The target is holo-[acyl-carrier-protein] synthase.

Target sequence: MKNVGIDIIEINRMQLKPEFIKRYLSQEEWKEFQTLATEFSKKQFLASKWALKEAIYKALPSEHLVFDQINITENEYGQPTVKIKDYQISLSLSHNQTNVVAIAICH

Starting nanobody, numbered sequentially along the chain: EVQLVESGGGVVQPGGSLRLSCAASGFTLSLYPMYWYRQAAGIERELIASIGSTELTFYVDSVKGRFTISRDNSENTMYLQMNSLRAEDTGLYYCARHGRIRGPNDINIDYWGQGTLVTVSS

Computed backbone of the complex, before any changes:
């Protein structure tokens, strides 16, 4: 049986306050966030990381996940990836101008 | 049982320094975002500093450059080094643990300490 998580979030609802952001970004994600130039790109980045981590959380219901310890990277094809223990997790993300949707599948 | 016990408060003159401690028991401190709050008389508690499980720190503008949050994982203890103290720093200082993260735009505290009093007086 596969565990699946999905999440959707509106980009414009993301607040750019560091005290909120640092609860769910890893150190590497925080460094990347600081390189972004526009308010929209910042909010889209935050929405993407949140939706992915929420989807992962839903896909792994028996794990106690600490969001700032989850580091999401991209493979050579631009696809989101994550390492959590020995789990095999597939991630996918899509967005338009207003929303981000993320899915996580734990095999 | 989760407990947070603050210590190190006291009376100090303006420009002085204090180091506050928050001893944690019943959980591993490094696995949770941890906070220092302060409460002046007649005012709601205000966040002043935080340290994430990855040691990423945050400070409000009024304390940035003067206060340093840190932790010692081997002692399961968080610290607040307070330098260049001012009269407006007077208040009751609390350590706090973040509970389950509920959304991207809020902070959810599930445990508070009892507080330690800091008085900055000339």
């Amino acid at each position: 049986m596969k565990n699946v998580g999905i999440d959707i979030i509106e980009i414009n609802r993301m607040q750019l306050k560091p005290e909120f952001i640092k609860r769910y970004l890893s150190q590497e994600e925080w460094k990347e966030f600081q390189t972004l130039a526009t308010e929209f790109s910042k909010k889209q980045f935050l929405a993407s990381k949140w939706a992915l981590k929420e989807a992962i959380y839903k896909a792994l219901p028996s794990e106690h996940l600490v969001f700032d310890q989850i580091n999401i990277t991209e493979n050579e094809y631009g696809q989101p990836t994550v390492k959590i223990k020995d789990y095999q997790i597939s991630l996918s993300l899509s967005h338009n101008q207003t929303n981000v949707v993320a899915i996580a599948i734990c095999h | 049982e989760v407990q947070l016990v603050e210590s190190g408060g006291g009376v100090v003159q303006p420009g002085g320094s204090l180091r506050l401690s928050c001893a944690a028991s019943g959980f591993t401190l490094s696995l949770y975002p941890m906070y220092w709050y302060r409460q002046a008389a007649g005012i709601e508690r205000e966040l002043i500093a935080s340290i994430g499980s990855t040691e990423l720190t945050f400070y409000v503008d009024s304390v940035k450059g003067r206060f340093t949050i840190s932790r010692d994982n081997s002692e399961n203890t968080m610290y607040l080094q307070m330098n260049s103290l001012r009269a407006e720093d007077t208040g009751l200082y609390y350590c706090a643990r973040h509970g389950r993260i509920r959304g991207p735009n809020d902070i959810n505290i599930d445990y508070w300490g009892q507080g330690t009093l800091v008085t900055v007086s000339s």

All structures and binding changes described here are computational predictions, not laboratory measurements.

## Leucine at 54

What happens when the binder's CDR2 loop takes the edit threonine 54 to leucine? Predicted binding is weaker than for the parent, the best design so far. Thr54 packs against the target's Asp68 and Gln69 and forms a backbone hydrogen bond to Gln27. With leucine, the binder cannot be placed reliably, perhaps because a larger, oily side chain suits this polar patch poorly.

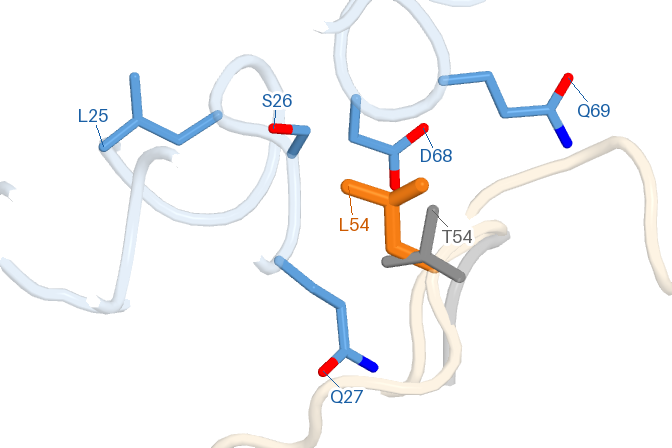
Threonine 54 to leucine is overlaid on the parent's pose, with the old side chain gray, the new one orange and target residues, including Gln27, Asp68 and Gln69, blue. Throughout, dashed lines are the polar contacts of just the one model drawn; a bond that most other predictions lack is treated as absent in the text.

## Aspartate at 100

How does a charge reversal in CDR3, arginine 100 to aspartate, fare? It is expected to reduce affinity. Arg100 lies against the target's Tyr57 and hydrogen bonds to it. The candidate has no dependable modelled complex, but aspartate may be too short to do the same.

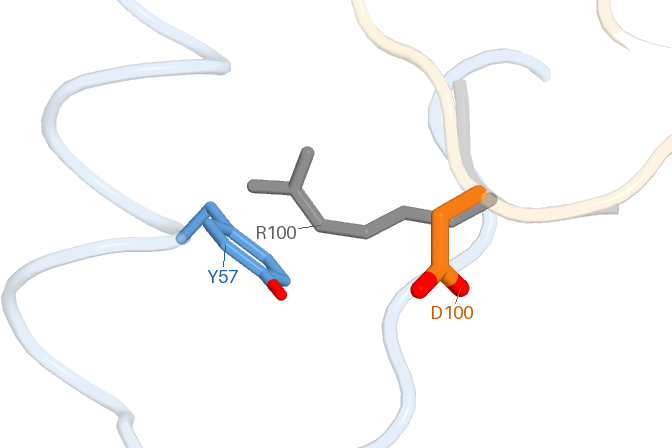
Arginine 100 to aspartate is shown beside target Tyr57.

## Serine at 103, tyrosine at 105

What comes of pairing glycine 103 to serine with asparagine 105 to tyrosine in CDR3? Predicted binding is reduced. In the parent, the Gly103 backbone hydrogen bonds to target Arg23, while Asn105 bonds to the target backbone at Arg13 and Gln15. The candidate's placement is uncertain, and this pairing cannot separate the effects of its edits.

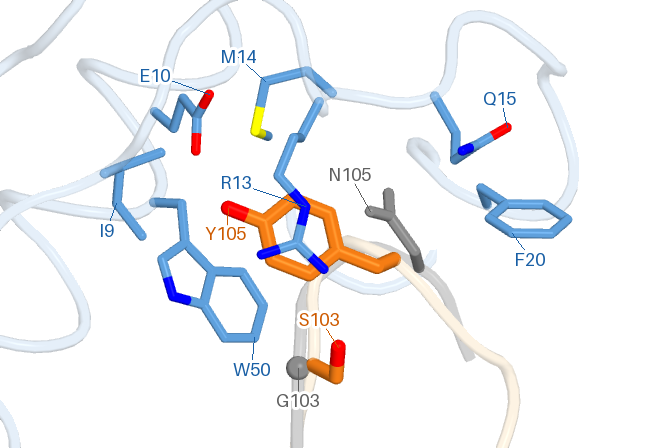
Glycine 103 to serine and asparagine 105 to tyrosine appear near target Arg13, Gln15, Phe20 and Trp50.

## Tryptophan at 104

What about proline 104 to tryptophan in the same loop? Predicted binding is much weaker. Pro104 nestles among the target's Ile9, Met14, Tyr24 and Trp50, with its backbone bonded to Arg23. No convincing arrangement emerges for tryptophan, which probably overfills this hydrophobic site and gives up proline's restraint on the loop.

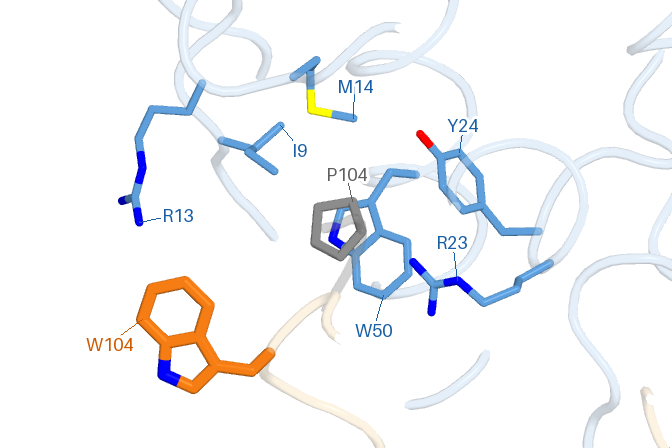
Proline 104 to tryptophan is overlaid on the parent's pose among target Ile9, Met14, Tyr24 and Trp50.

## Histidine at 105

How does asparagine 105 to histidine compare with the parent? This edit is expected to reduce affinity. Besides bonding to the target backbone, Asn105 rests against target Gln15 and Phe20. Histidine is also polar, but its ring may not reproduce the amide's hydrogen bond geometry; the modelled complex is too uncertain to tell.

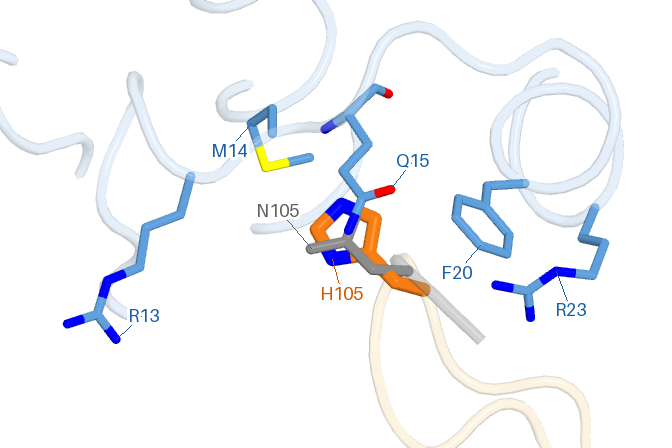
Asparagine 105 to histidine is shown with target Arg13, Gln15 and Phe20.

## Serine at 54

What does threonine 54 to serine do in CDR2? Predicted binding is improved, and this candidate becomes the parent. Ser54 keeps the backbone bond to target Gln27 and adds one to Asp68, though it no longer touches Gln69. Nearby, the binder's Leu56 gains contact with Gln27, and Ser53 now bonds to Gln69 through its backbone. Losing a methyl group may let the loop settle more snugly.

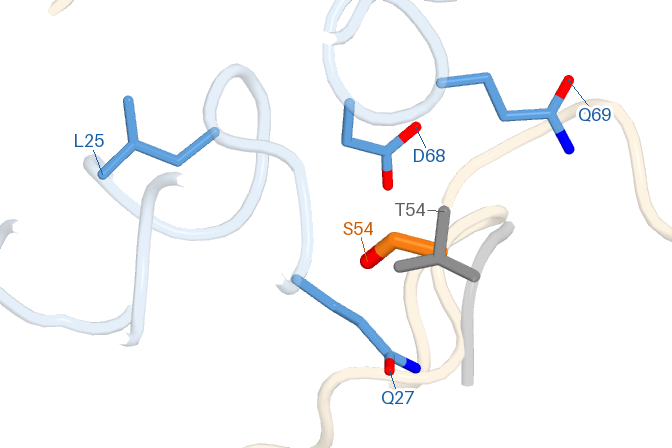
Threonine 54 to serine is shown with target Gln27, Asp68 and Gln69.

## Phenylalanine at 105, glutamate at 106

What follows from asparagine 105 to phenylalanine together with aspartate 106 to glutamate? Predicted binding is greatly reduced, and the binder has no trustworthy placement. Phenylalanine lacks the amide with which Asn105 holds the target backbone, while glutamate lengthens a residue whose backbone bonds to target Arg23. Either edit could contribute.

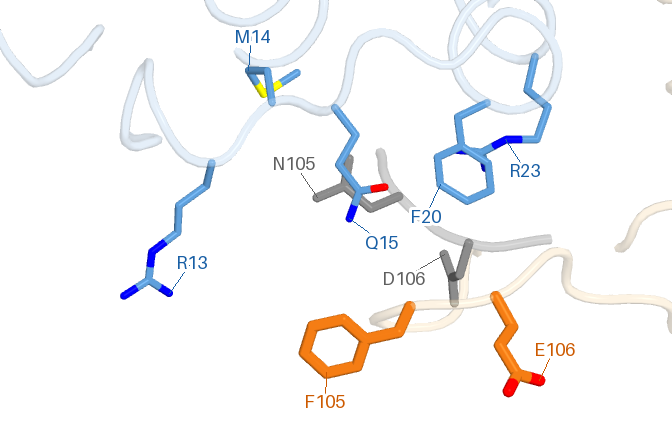
Asparagine 105 to phenylalanine and aspartate 106 to glutamate are overlaid on the parent's pose near target Arg13, Gln15 and Arg23.

## Serine at 103, threonine at 106

And if glycine 103 to serine accompanies aspartate 106 to threonine? Predicted binding is stronger, so both edits pass into the parent. Both positions keep their backbone bonds to target Arg23, and the binder's Ile101 loses contact with Phe67. These contacts do not explain the gain, and neither edit can be credited alone.

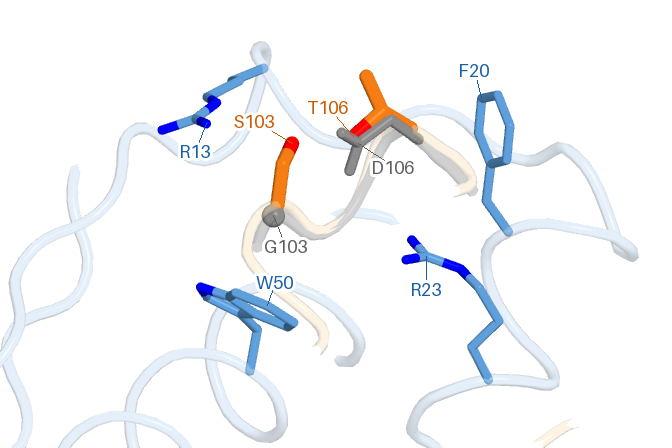
Glycine 103 to serine and aspartate 106 to threonine appear with target Arg13, Phe20, Arg23 and Trp50.

## Phenylalanine at 103

Where does serine 103 to phenylalanine lead? Predicted binding is weaker. The backbone bond to target Arg23 survives, and the binder's Arg100 even gains a salt bridge to Glu54. The new ring finds no steady packing partner on the target, but the contacts leave the decline unexplained.

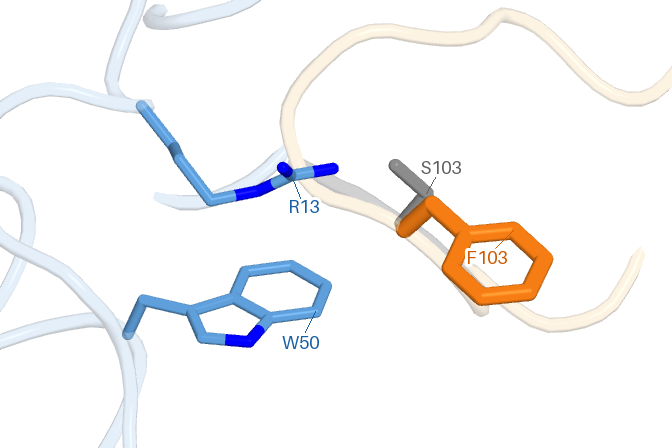
Serine 103 to phenylalanine is shown near target Arg13 and Trp50.

## Tyrosine at 58

What is the effect of phenylalanine 58 to tyrosine in CDR2? Predicted binding is essentially unchanged, and the parent keeps Phe58. Either ring lies against the target's Pro18 and Glu19, suggesting that the hydroxyl adds little. The salt bridge from binder Arg100 to target Glu54 appears here too, without an evident net benefit.

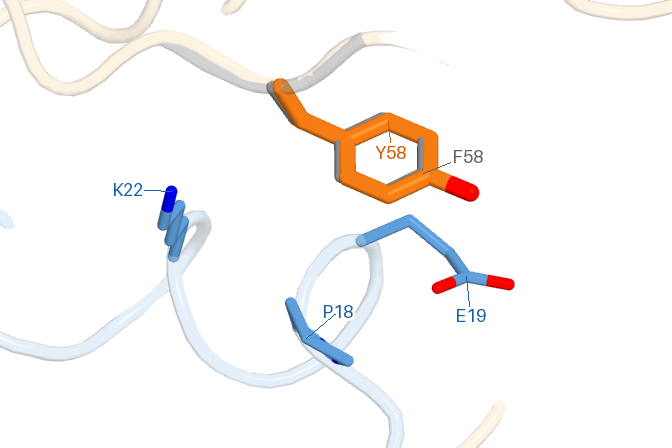
Phenylalanine 58 to tyrosine is shown beside target Pro18, Glu19 and Lys22.

## Asparagine at 100, serine at 105

How do arginine 100 to asparagine and asparagine 105 to serine fare together? The pair is expected to reduce affinity sharply. Shorter side chains might fail to reach target Tyr57 from position 100, or the target backbone from position 105. No reliable structure is available to distinguish these possibilities.

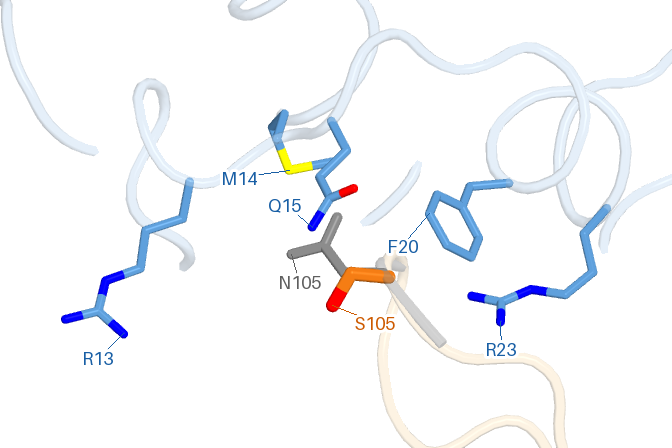
Asparagine 105 to serine, one edit of the pair, appears with target Arg13, Gln15 and Phe20.

## Serine at 105

What does asparagine 105 to serine do alone? Predicted binding is again much weaker, so this edit suffices for a large loss even with Arg100 present. The binder's position is uncertain. Since both smaller serine and larger histidine fall short, the target backbone at Arg13 and Gln15 probably calls for asparagine's particular reach and shape.

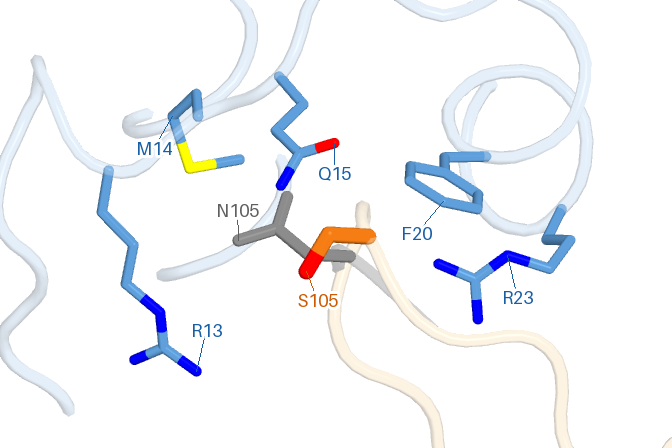
Asparagine 105 to serine is overlaid on the parent's pose near target Arg13, Gln15 and Phe20.

## Isoleucine at 54

Back in CDR2, what results from serine 54 to isoleucine? Predicted binding is greatly reduced. Ile54 touches the target's Ser26, Gln27, Asp68 and Gln69, but loses serine's backbone bonds to Gln27 and Asp68. The binder's Leu56 also leaves Gln27, and new hydrogen bonds from Ser53 do not compensate. As with leucine, bulk here seems to keep the loop from seating properly.

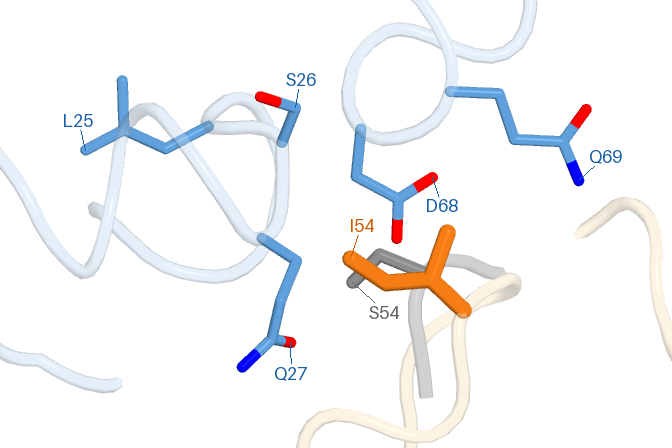
Serine 54 to isoleucine is shown among target Ser26, Gln27, Asp68 and Gln69.

## Glutamate at 98

What happens with histidine 98 to glutamate, near the start of CDR3? Predicted binding is much stronger, and the candidate becomes the parent. His98 only rests against target Arg23, whereas Glu98 keeps that contact and adds a salt bridge. The binder's Ile107 also reaches Arg23, while Asn105 loses contact with Phe20. The likely benefit is a negative partner for an arginine already held by the loop's backbone.

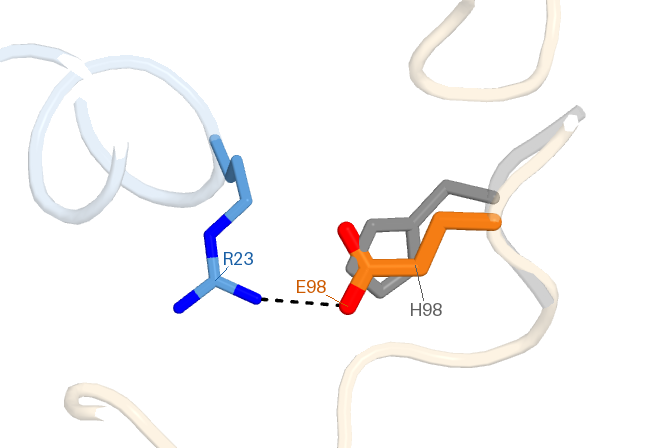
Histidine 98 to glutamate is shown beside target Arg23.

## Glutamine at 98

How does glutamate 98 to glutamine compare? It is expected to reduce affinity. Glutamine is similar in size but neutral, so the salt bridge disappears and the side chain only grazes target Arg23. Contacts shift elsewhere too, including a lost hydrogen bond from binder Ser54 to Asp68, but the comparison suggests that charge matters at 98.

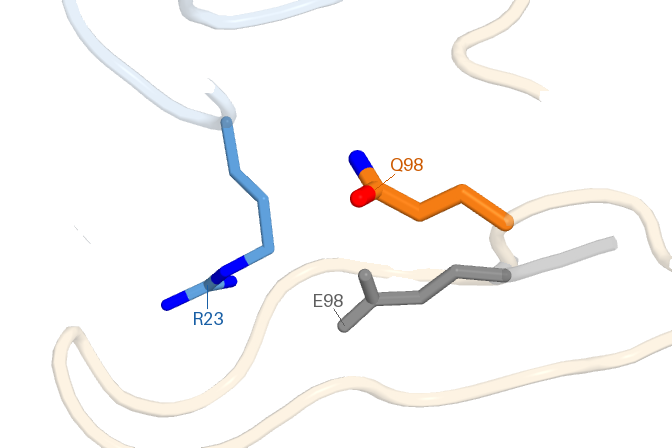
Glutamate 98 to glutamine is shown beside target Arg23.

## Tyrosine at 100, methionine at 101

What if arginine 100 to tyrosine is combined with isoleucine 101 to methionine? Predicted binding is weaker. Tyr100 still lies against target Tyr57 but hydrogen bonds to Glu54 instead. Met101 keeps isoleucine's contacts with target Arg23 and Trp50, while the binder's Ile107 loses Glu19. These modest shifts give no clear cause, and neither edit is tested alone.

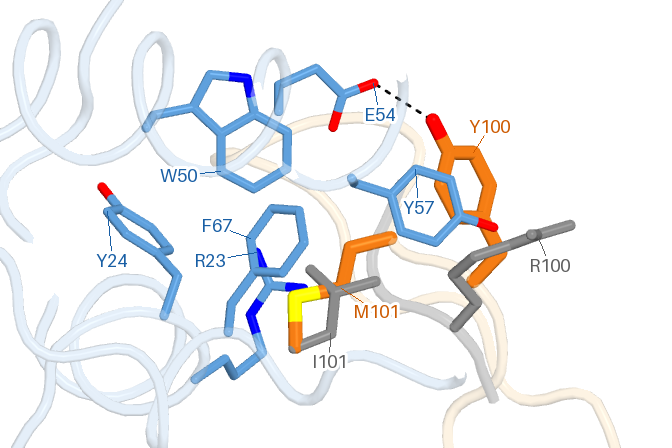
Arginine 100 to tyrosine and isoleucine 101 to methionine appear with target Arg23, Trp50, Glu54 and Tyr57.

## Valine at 106

What does threonine 106 to valine bring? Predicted binding stays about the same, and the parent retains Thr106. Both residues bond to target Arg23 through the backbone, which may be why exchanging a hydroxyl for a methyl group matters so little.

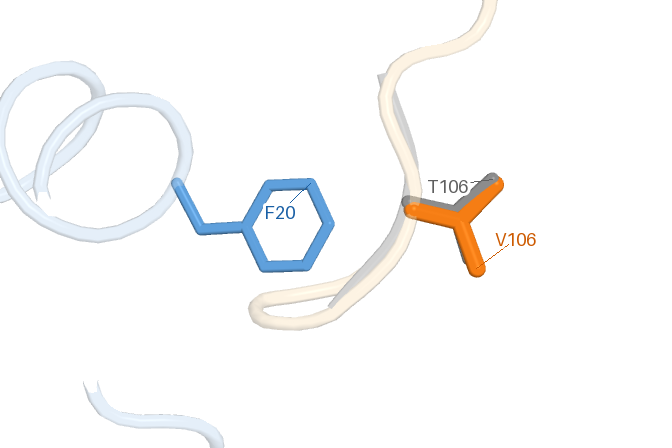
Threonine 106 to valine is shown near target Phe20.

## Aspartates at 30 and 53

How does the binder respond to serine 30 to aspartate in CDR1 plus serine 53 to aspartate in CDR2? Predicted binding is far weaker. Position 30 has no lasting target contact before or after. Asp53 keeps the backbone bond to target Asp68 and gains a hydrogen bond to Gln69 and contact with Val66, which the binder's Leu31 loses. It also puts a negative charge beside Asp68. Repulsion is a plausible cause, although the edits are not separated.

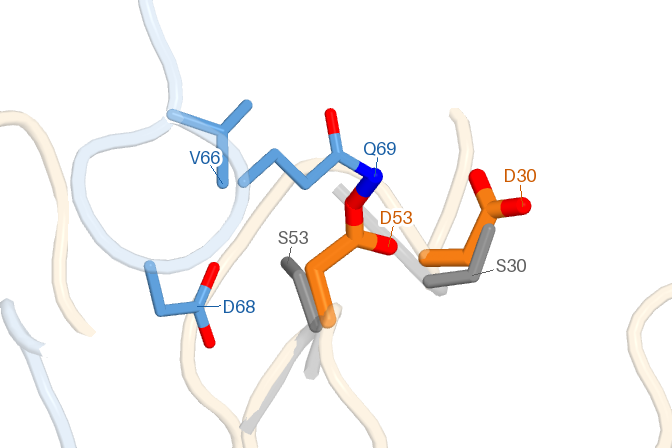
Serine 30 to aspartate and serine 53 to aspartate appear with target Val66, Asp68 and Gln69.

## What the predictions favor

The best design carries threonine 54 to serine, histidine 98 to glutamate, glycine 103 to serine and aspartate 106 to threonine. Its complex is modelled with confidence, and its predicted binding is much stronger than that of the starting nanobody.

Its sequence: EVQLVESGGGVVQPGGSLRLSCAASGFTLSLYPMYWYRQAAGIERELIASIGSSELTFYVDSVKGRFTISRDNSENTMYLQMNSLRAEDTGLYYCAREGRIRSPNTINIDYWGQGTLVTVSS

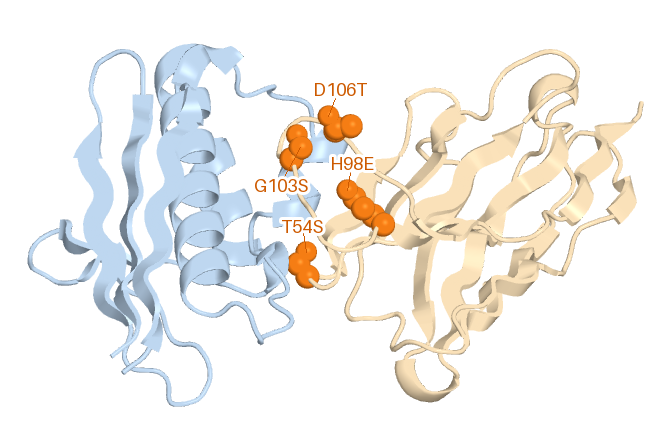
The final complex shows the target in pale blue and the binder in pale orange, with side chains that differ from the start as orange spheres.

The predictions favor a CDR3 that surrounds the target's Arg23, with a negative glutamate at 98, backbone hydrogen bonds from 103, 104 and 106, and packing from Ile101 and Ile107. They favor compact Pro104 against the target's Met14, Tyr24 and Trp50, the Asn105 amide against the target backbone, and long Arg100 against Tyr57. In CDR2, small serines at 53 and 54 suit the polar target patch around Gln27, Asp68 and Gln69.

There is some freedom at binder position 58, where phenylalanine and tyrosine fare alike, and at 106, where threonine and valine do. The predictions argue against replacing Asn105, adding bulk at 54, 103 or 104, neutralizing Glu98 or reversing the charge at 100. More tentatively, they also discourage an acidic side chain at 53, next to the target's Asp68.